The binder, a nanobody, covers a largely helical patch on a bacterial peptide transporter, where hydrophobic and basic side chains lie beside a short loop joining two helices. The sequence given may represent just one domain of the protein.

Target sequence: MATTNSSYPADLAARLALEQQTSQIKRRDYQAAFMAARSDVKKAMEAGYTLKIIWEHMRDIGRIPFRYETFLKYVRQHITNAPPGSMSHGSAK

Starting nanobody: EVQLVESGGGLVQPGGSLRLSCAASGFDFDLYQMHWVRQAPGKGLEWIGRITFFGKTDYAPSLKSLVTISRDNSKNTLYLQMNSLRAEDTATYYCVRGGPDGNGVEGGHWGQGTTVTVSS

Backbone model:
């Protein structure tokens, strides 16, 4: 798309809005991928593997498409510091 | 800054019990496995045990019946309960945050230690 004669502040605002929208879609996809893997991640944690090893394996087999730091945020949010009732059926504790 | 501060050491009589604490700060405590390690005067490091994210523990076989490791993630605190203490348990006891790449305490962050002296 050619954008001629638009002011730089308006052009920058359009780019930031697109980036924000794209980031929201990516975040929903990442959360869905994590939640699909959550039970296996928790089982590996229970077995005593470190989070780095779990993430490397999940990345290598294609289940986790995001960086380690993002993985840590999801583990904390959905496993180690999850609020009651936010978990799927049969996964409490 | 990551900090691990051990406390609860001191003089105790043989046969006694002692509970050590390790206060953790500067990191997300619930995302790390934690270890206890000790060093008797003039000797090498001895791994005592570890505790996983959810409280599962593994201990050195020689110490399994004498120690209990626990954690309270809401208080960012690691504990070591020691029972039936003997003179050979005299040591500096270290709290260790496990390294991200796997087994053991290598690459982990260590506290300054707390000294336990078992003497009659």
């Amino acid at each position: 798309m050619a954008t001629t004669n638009s002011s730089y502040p308006a052009d920058l605002a359009a780019r930031l809005a697109l980036e924000q929208q794209t980031s929201q879609i990516k975040r929903r996809d990442y959360q869905a991928a994590f939640m699909a893997a959550r039970s296996d991640v928790k089982k590996a944690m229970e077995a005593g593997y470190t989070l780095k090893i779990i993430w490397e394996h999940m990345r290598d087999i294609g289940r986790i498409p995001f960086r380690y730091e993002t993985f840590l945020k999801y583990v904390r949010q959905h496993i180690t510091n999850a609020p009651p009732g936010s978990m799927s059926h049969g996964s409490a504790k | 800054e990551v900090q691990l501060v051990e406390s609860g050491g001191g003089l105790v009589q043989p046969g006694g019990s002692l509970r050590l604490s390790c206060a953790a700060s500067g990191f997300d405590f619930d995302l790390y496995q934690m270890h206890w390690v000790r060093q008797a005067p003039g000797k090498g490091l001895e791994w005592i045990g570890r505790i996983t994210f959810f409280g599962k523990t593994d201990y050195a076989p020689s110490l399994k019946s004498l120690v209990t490791i626990s954690r309270d993630n809401s208080k960012n605190t690691l504990y070591l309960q020691m029972n039936s203490l003997r003179a050979e348990d005299t040591a500096t006891y270290y709290c260790v945050r496990g390294g991200p790449d796997g087994n053991g305490v290598e690459g982990g962050h260590w506290g300054q230690g707390t000294t336990v002296t078992v003497s009659s």

All structures and effects on binding described here are computed, not measured. Each chain is numbered sequentially, without an antibody numbering scheme. Substitutions are always in the binder, and each variant is built on and compared with the reference, the best design up to that point.

G102V adds a side chain in CDR3, where the glycine only grazes target T50 and I53. Predicted affinity is essentially unchanged, and the starting design remains the reference. The valine merely brushes target T50, so it probably adds little, while binder D30 loses its packing on target R76 and binder Q33 its hydrogen bond to the target Y49 backbone.

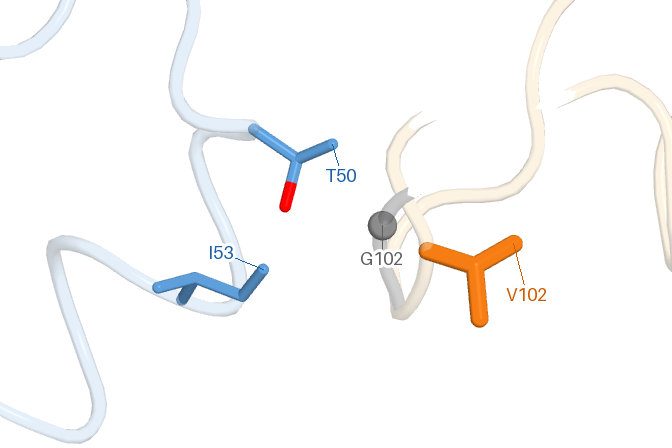
G102V beside target T50 and I53, with the old residue in gray, the new one in orange and target residues in blue. Only one of the repeated predictions is pictured each time, with dashes for its possible hydrogen bonds; the text counts only contacts that most of the models share.

L31R replaces a CDR1 leucine that rests against target L51, L72 and R76. Predicted affinity decreases. The complex cannot be modelled reliably, but a positive charge plausibly suits neither the two target leucines nor the arginine beside them.

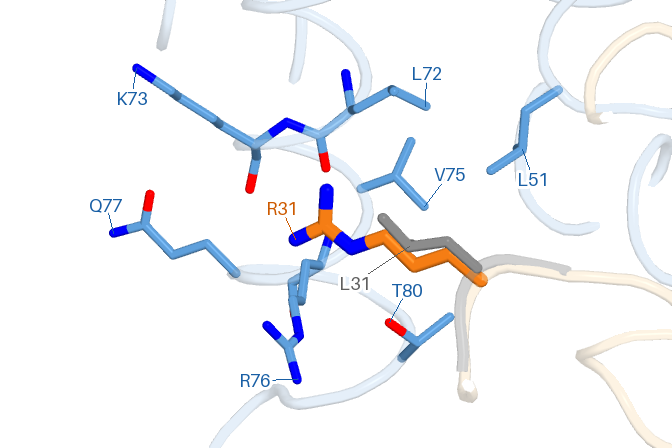
L31R laid onto the reference pose, near target L51, L72, V75 and R76.

In CDR2, F53I alters a phenylalanine that lies against target M45 and L51. The result is a decrease in predicted affinity, with no dependable binding geometry. Isoleucine is also hydrophobic, which suggests that the size or shape of the ring matters.

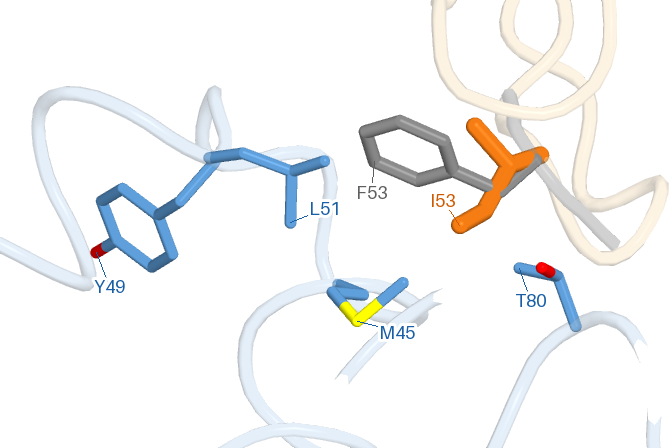
F53I with target M45, Y49, L51 and T80.

D28Q+F54V changes a CDR1 aspartate that forms a salt bridge with target R76 and a CDR2 phenylalanine that contacts target K42, M45, E46 and I79. Predicted affinity decreases for the pair, and the new contacts are uncertain. Valine may be too short to span the surface the ring covers, although the loss of charge could also contribute.

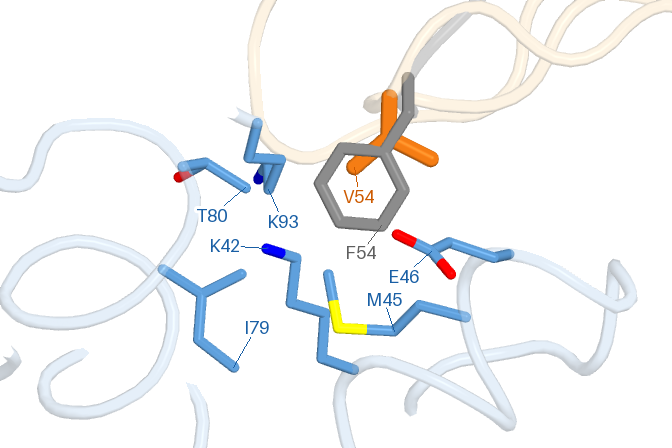
F54V with target K42, M45, E46 and I79.

F54Q changes only that phenylalanine, again removing the ring from target K42, M45, E46 and I79. On its own it decreases predicted affinity. No trustworthy structure emerges, but a flexible polar amide is probably a poor replacement for a broad nonpolar face against methionine and isoleucine.

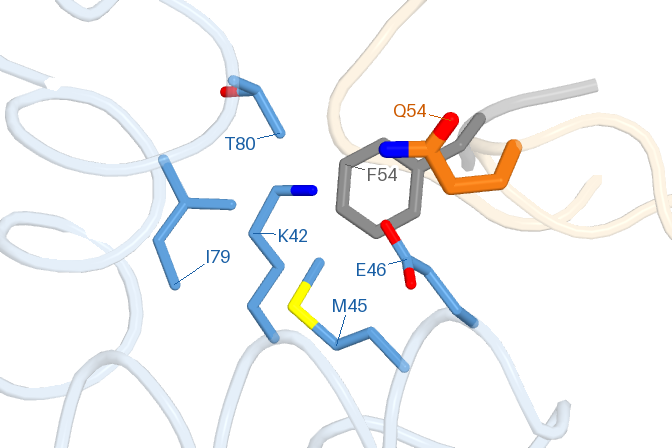
F54Q among target K42, M45, E46, I79 and T80.

D28R+F54W reverses the charge paired with target R76 and enlarges the ring next to target M45 and I79. Here too predicted affinity decreases, and the binder's placement is unresolved. Repulsion between arginines and crowding by tryptophan are both possible, and this variant cannot separate them.

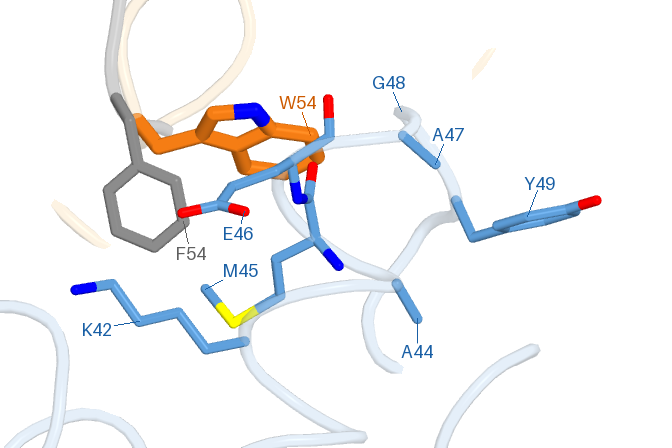
F54W superimposed on the reference pose, with target K42, M45 and E46.

D30K+P100V alters two loops. In CDR1, D30 forms a salt bridge with target R76 and a hydrogen bond with target T80; in CDR3, P100 makes a backbone hydrogen bond to target T50 and leans on target K52. Predicted affinity decreases, leaving no reliable model of the contacts. A lysine facing target R76 is a likely liability, though the valine may share responsibility.

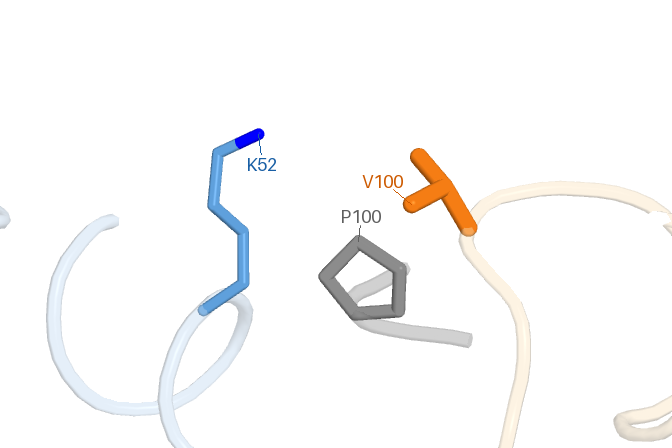
P100V laid onto the reference pose beside target K52.

G99L replaces a CDR3 glycine in marginal contact with target T50. Predicted affinity increases, and this variant becomes the reference. The leucine itself still hardly reaches target T50, so its own contacts do not explain the gain. Binder L31 now also touches target V75, which may reflect a small shift in how the nanobody sits.

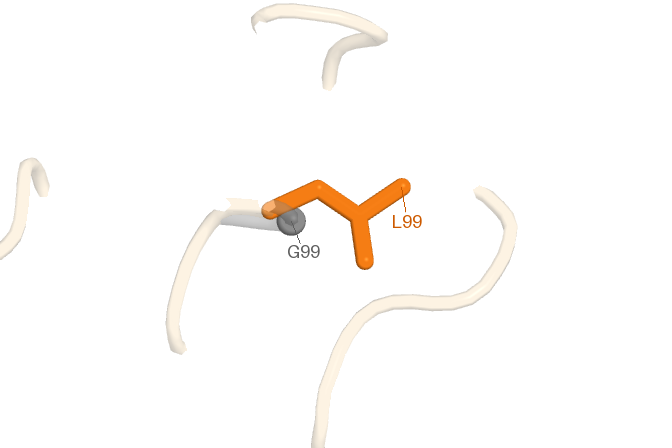
G99L, with no target residue close enough to be drawn.

On this background, D30Y+G102L replaces the aspartate bonded to target R76 and T80 and the glycine skimming target T50 and I53. Predicted affinity decreases sharply. The arrangement of the chains is uncertain, but losing the salt bridge is a plausible cause shared with D30K. Neither variant isolates position 30.

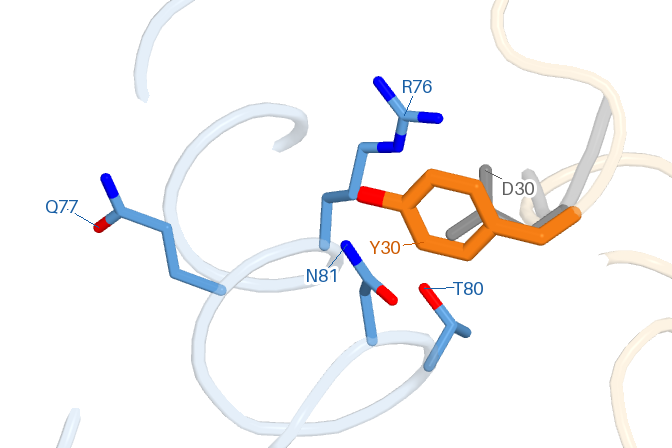
D30Y overlaid on the reference pose, with target R76, Q77, T80 and N81.

L31K+G102A changes the same glycine together with the leucine now nestled among target L51, L72, V75 and R76. A large decrease in predicted affinity follows, without a credible bound structure. The cost of burying a lysine seems a likelier cause than the added methyl group of alanine.

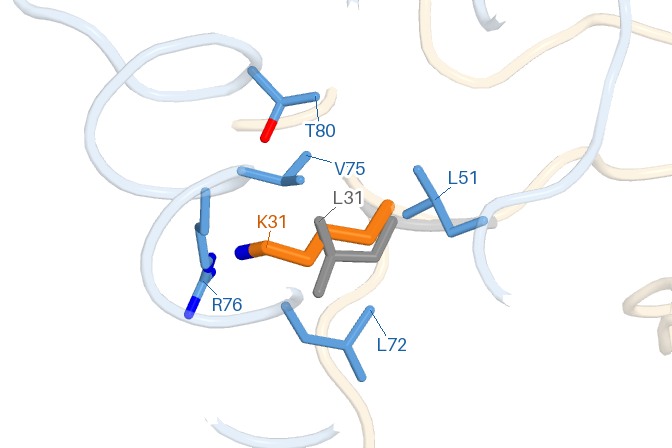
L31K from the double substitution, laid onto the reference pose among target L51, L72, V75 and R76.

L31N puts a neutral amide in place of the leucine that contacts target L51, L72, V75 and R76. Predicted affinity decreases steeply. The asparagine cannot be placed with confidence, but the result suggests that this site disfavors polarity even without a charge.

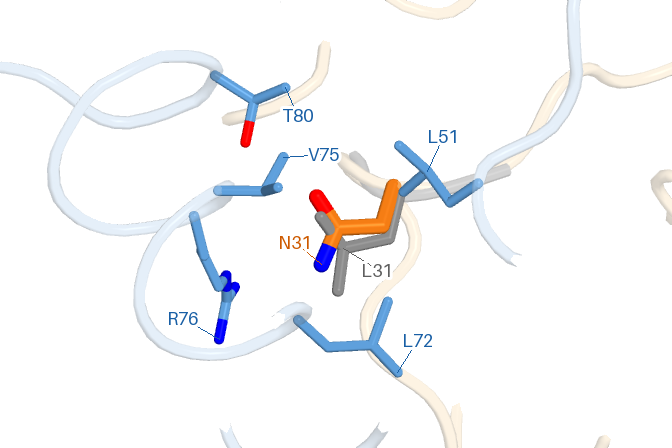
L31N on the reference pose, with target L51, L72, V75 and R76.

Q33L+G102Y replaces a CDR1 glutamine hydrogen-bonded to the backbone of target G48, along with the glycine near target T50 and I53. This combination decreases predicted affinity. The leucine settles against target T50, which the tyrosine only grazes. Elsewhere, binder D30 and L31 lose packing on target R76 and V75, respectively, and binder P100 trades a backbone hydrogen bond with target K52 for packing. The new nonpolar contacts may not repay these losses, though neither substitution can be singled out.

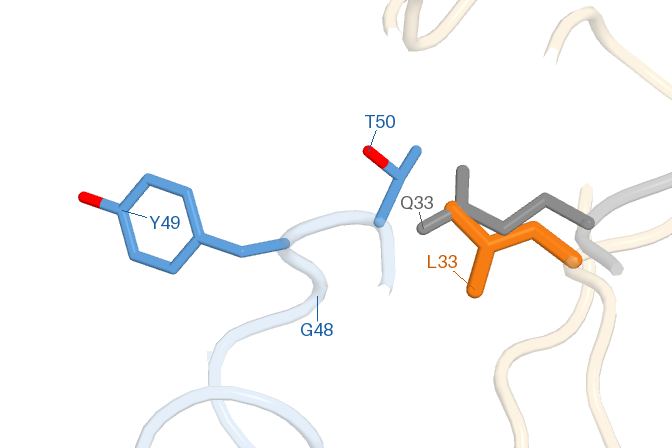
Q33L beside target G48, Y49 and T50.

L31K alone exchanges the leucine held by target L51, L72, V75 and R76 while leaving binder G102 intact. Predicted affinity decreases greatly, so the lysine needs no help from G102A to produce a large loss. Its contacts are again undetermined, but arginine, asparagine and lysine together point to a need for a hydrophobic side chain here.

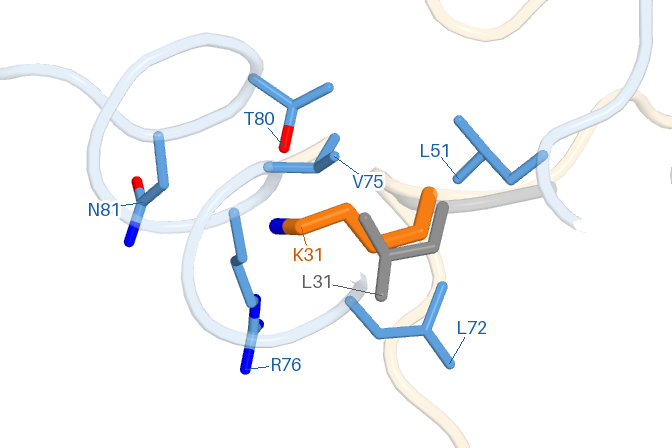
L31K alone, laid onto the reference pose near target L51, L72, V75 and R76.

D28Y+F53Y puts tyrosines in place of the aspartate paired with target R76 and the phenylalanine against target M45 and L51. Predicted affinity increases, and both join G99L in the reference. Binder Y28 gives up the salt bridge but still lies against target R76, while binder D30 loses its packing there. Binder Y53 keeps the ring's contacts, adds target T50 and forms a hydrogen bond to the target L51 backbone. Adding a hydroxyl while preserving the ring could explain the contrast with F53I, but either tyrosine may contribute to the gain.

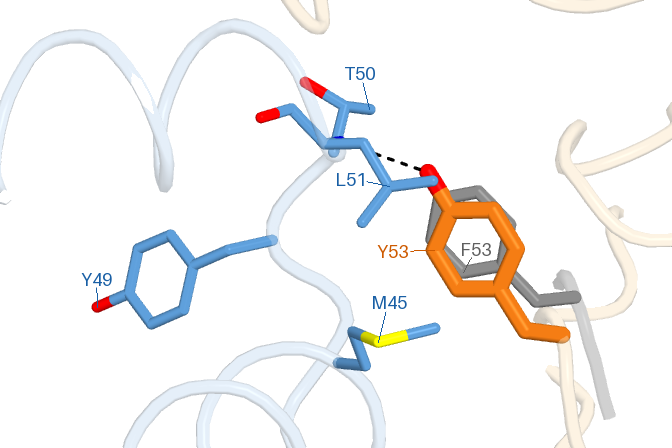
F53Y with target M45, Y49, T50 and L51.

R50L+P100L replaces a CDR2 arginine hydrogen-bonded to the target G48 backbone and the proline whose backbone bonds to target T50 and K52. The decrease in predicted affinity is large. Binder L100 retains both backbone bonds, whereas binder L50 makes no lasting contact with the target. Binder G102 also loses a backbone hydrogen bond to target T50, although binder Y53 gains one to the target Y49 backbone. These contacts suggest that removing the arginine is the costlier change, but it is not tested alone.

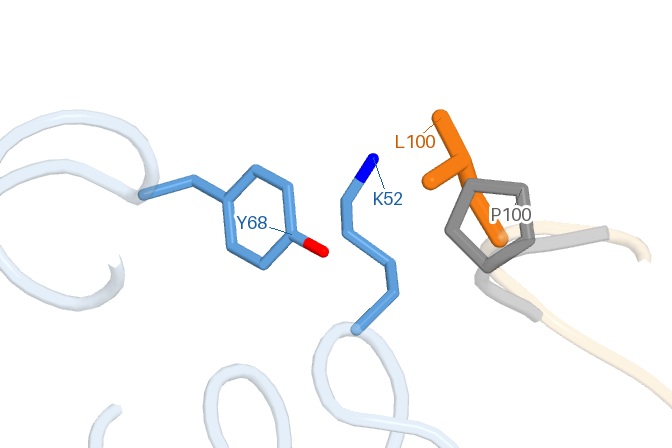
P100L near target K52 and Y68, with the reference binder laid onto the variant's pose.

L99G+P100D restores glycine where leucine scarcely meets target T50 and replaces the same proline bonded to target T50 and K52. Predicted affinity increases, making this variant the reference. Binder D100 keeps the backbone bond to target T50 and rests against target K52. Binder Q33 gains packing on target G48 and binder Y53 a hydrogen bond to the target Y49 backbone, while binder G102 loses its bond to target T50. An acid near the lysine may be favorable, although no salt bridge is modelled, and a more flexible loop could also help. The two substitutions are not separated.

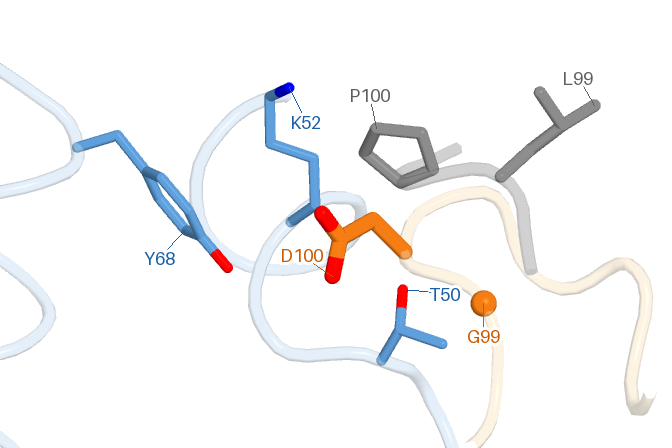
L99G+P100D with target T50, K52 and Y68.

The best design overall is therefore D28Y+F53Y+P100D, with position 99 back at glycine. Its predicted affinity is far higher than that of the starting nanobody, and its interface is modelled with confidence.

Final sequence: EVQLVESGGGLVQPGGSLRLSCAASGFYFDLYQMHWVRQAPGKGLEWIGRITYFGKTDYAPSLKSLVTISRDNSKNTLYLQMNSLRAEDTATYYCVRGGDDGNGVEGGHWGQGTTVTVSS

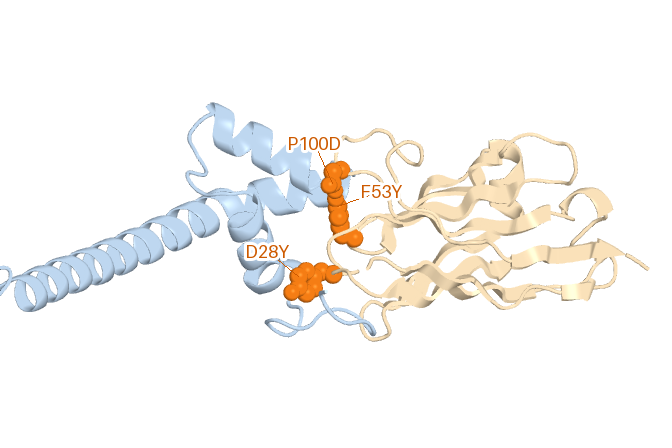
The final complex, with the target in pale blue, the binder in pale orange and the side chains that differ from the start as orange spheres.

Against this target, the predictions favor a hydrophobic core bordered by hydrogen bonds and charge pairing. The core consists of leucine at binder position 31, against target L51, L72, V75 and R76; phenylalanine at 54, across target K42, M45, E46 and I79; and an aromatic ring at 53, on target M45 and L51. Tyrosine at 53 also reaches the backbone of target Y49 and L51.

At the border, where the evidence comes from paired substitutions, the predictions favor aspartate at binder position 30 for target R76 and T80, and aspartate at 100 beside target K52, accompanied by glycine at 99. They also favor keeping binder Q33 and R50 near the target loop around G48. Position 28 need not be acidic, since its tyrosine lies against target R76, S86 and M87 in the final model. The changes to avoid are polar or charged residues at 31, loss of the ring at 53 or 54 and, less certainly, positive charges facing target R76. Enlarging binder G102 shows no predicted benefit.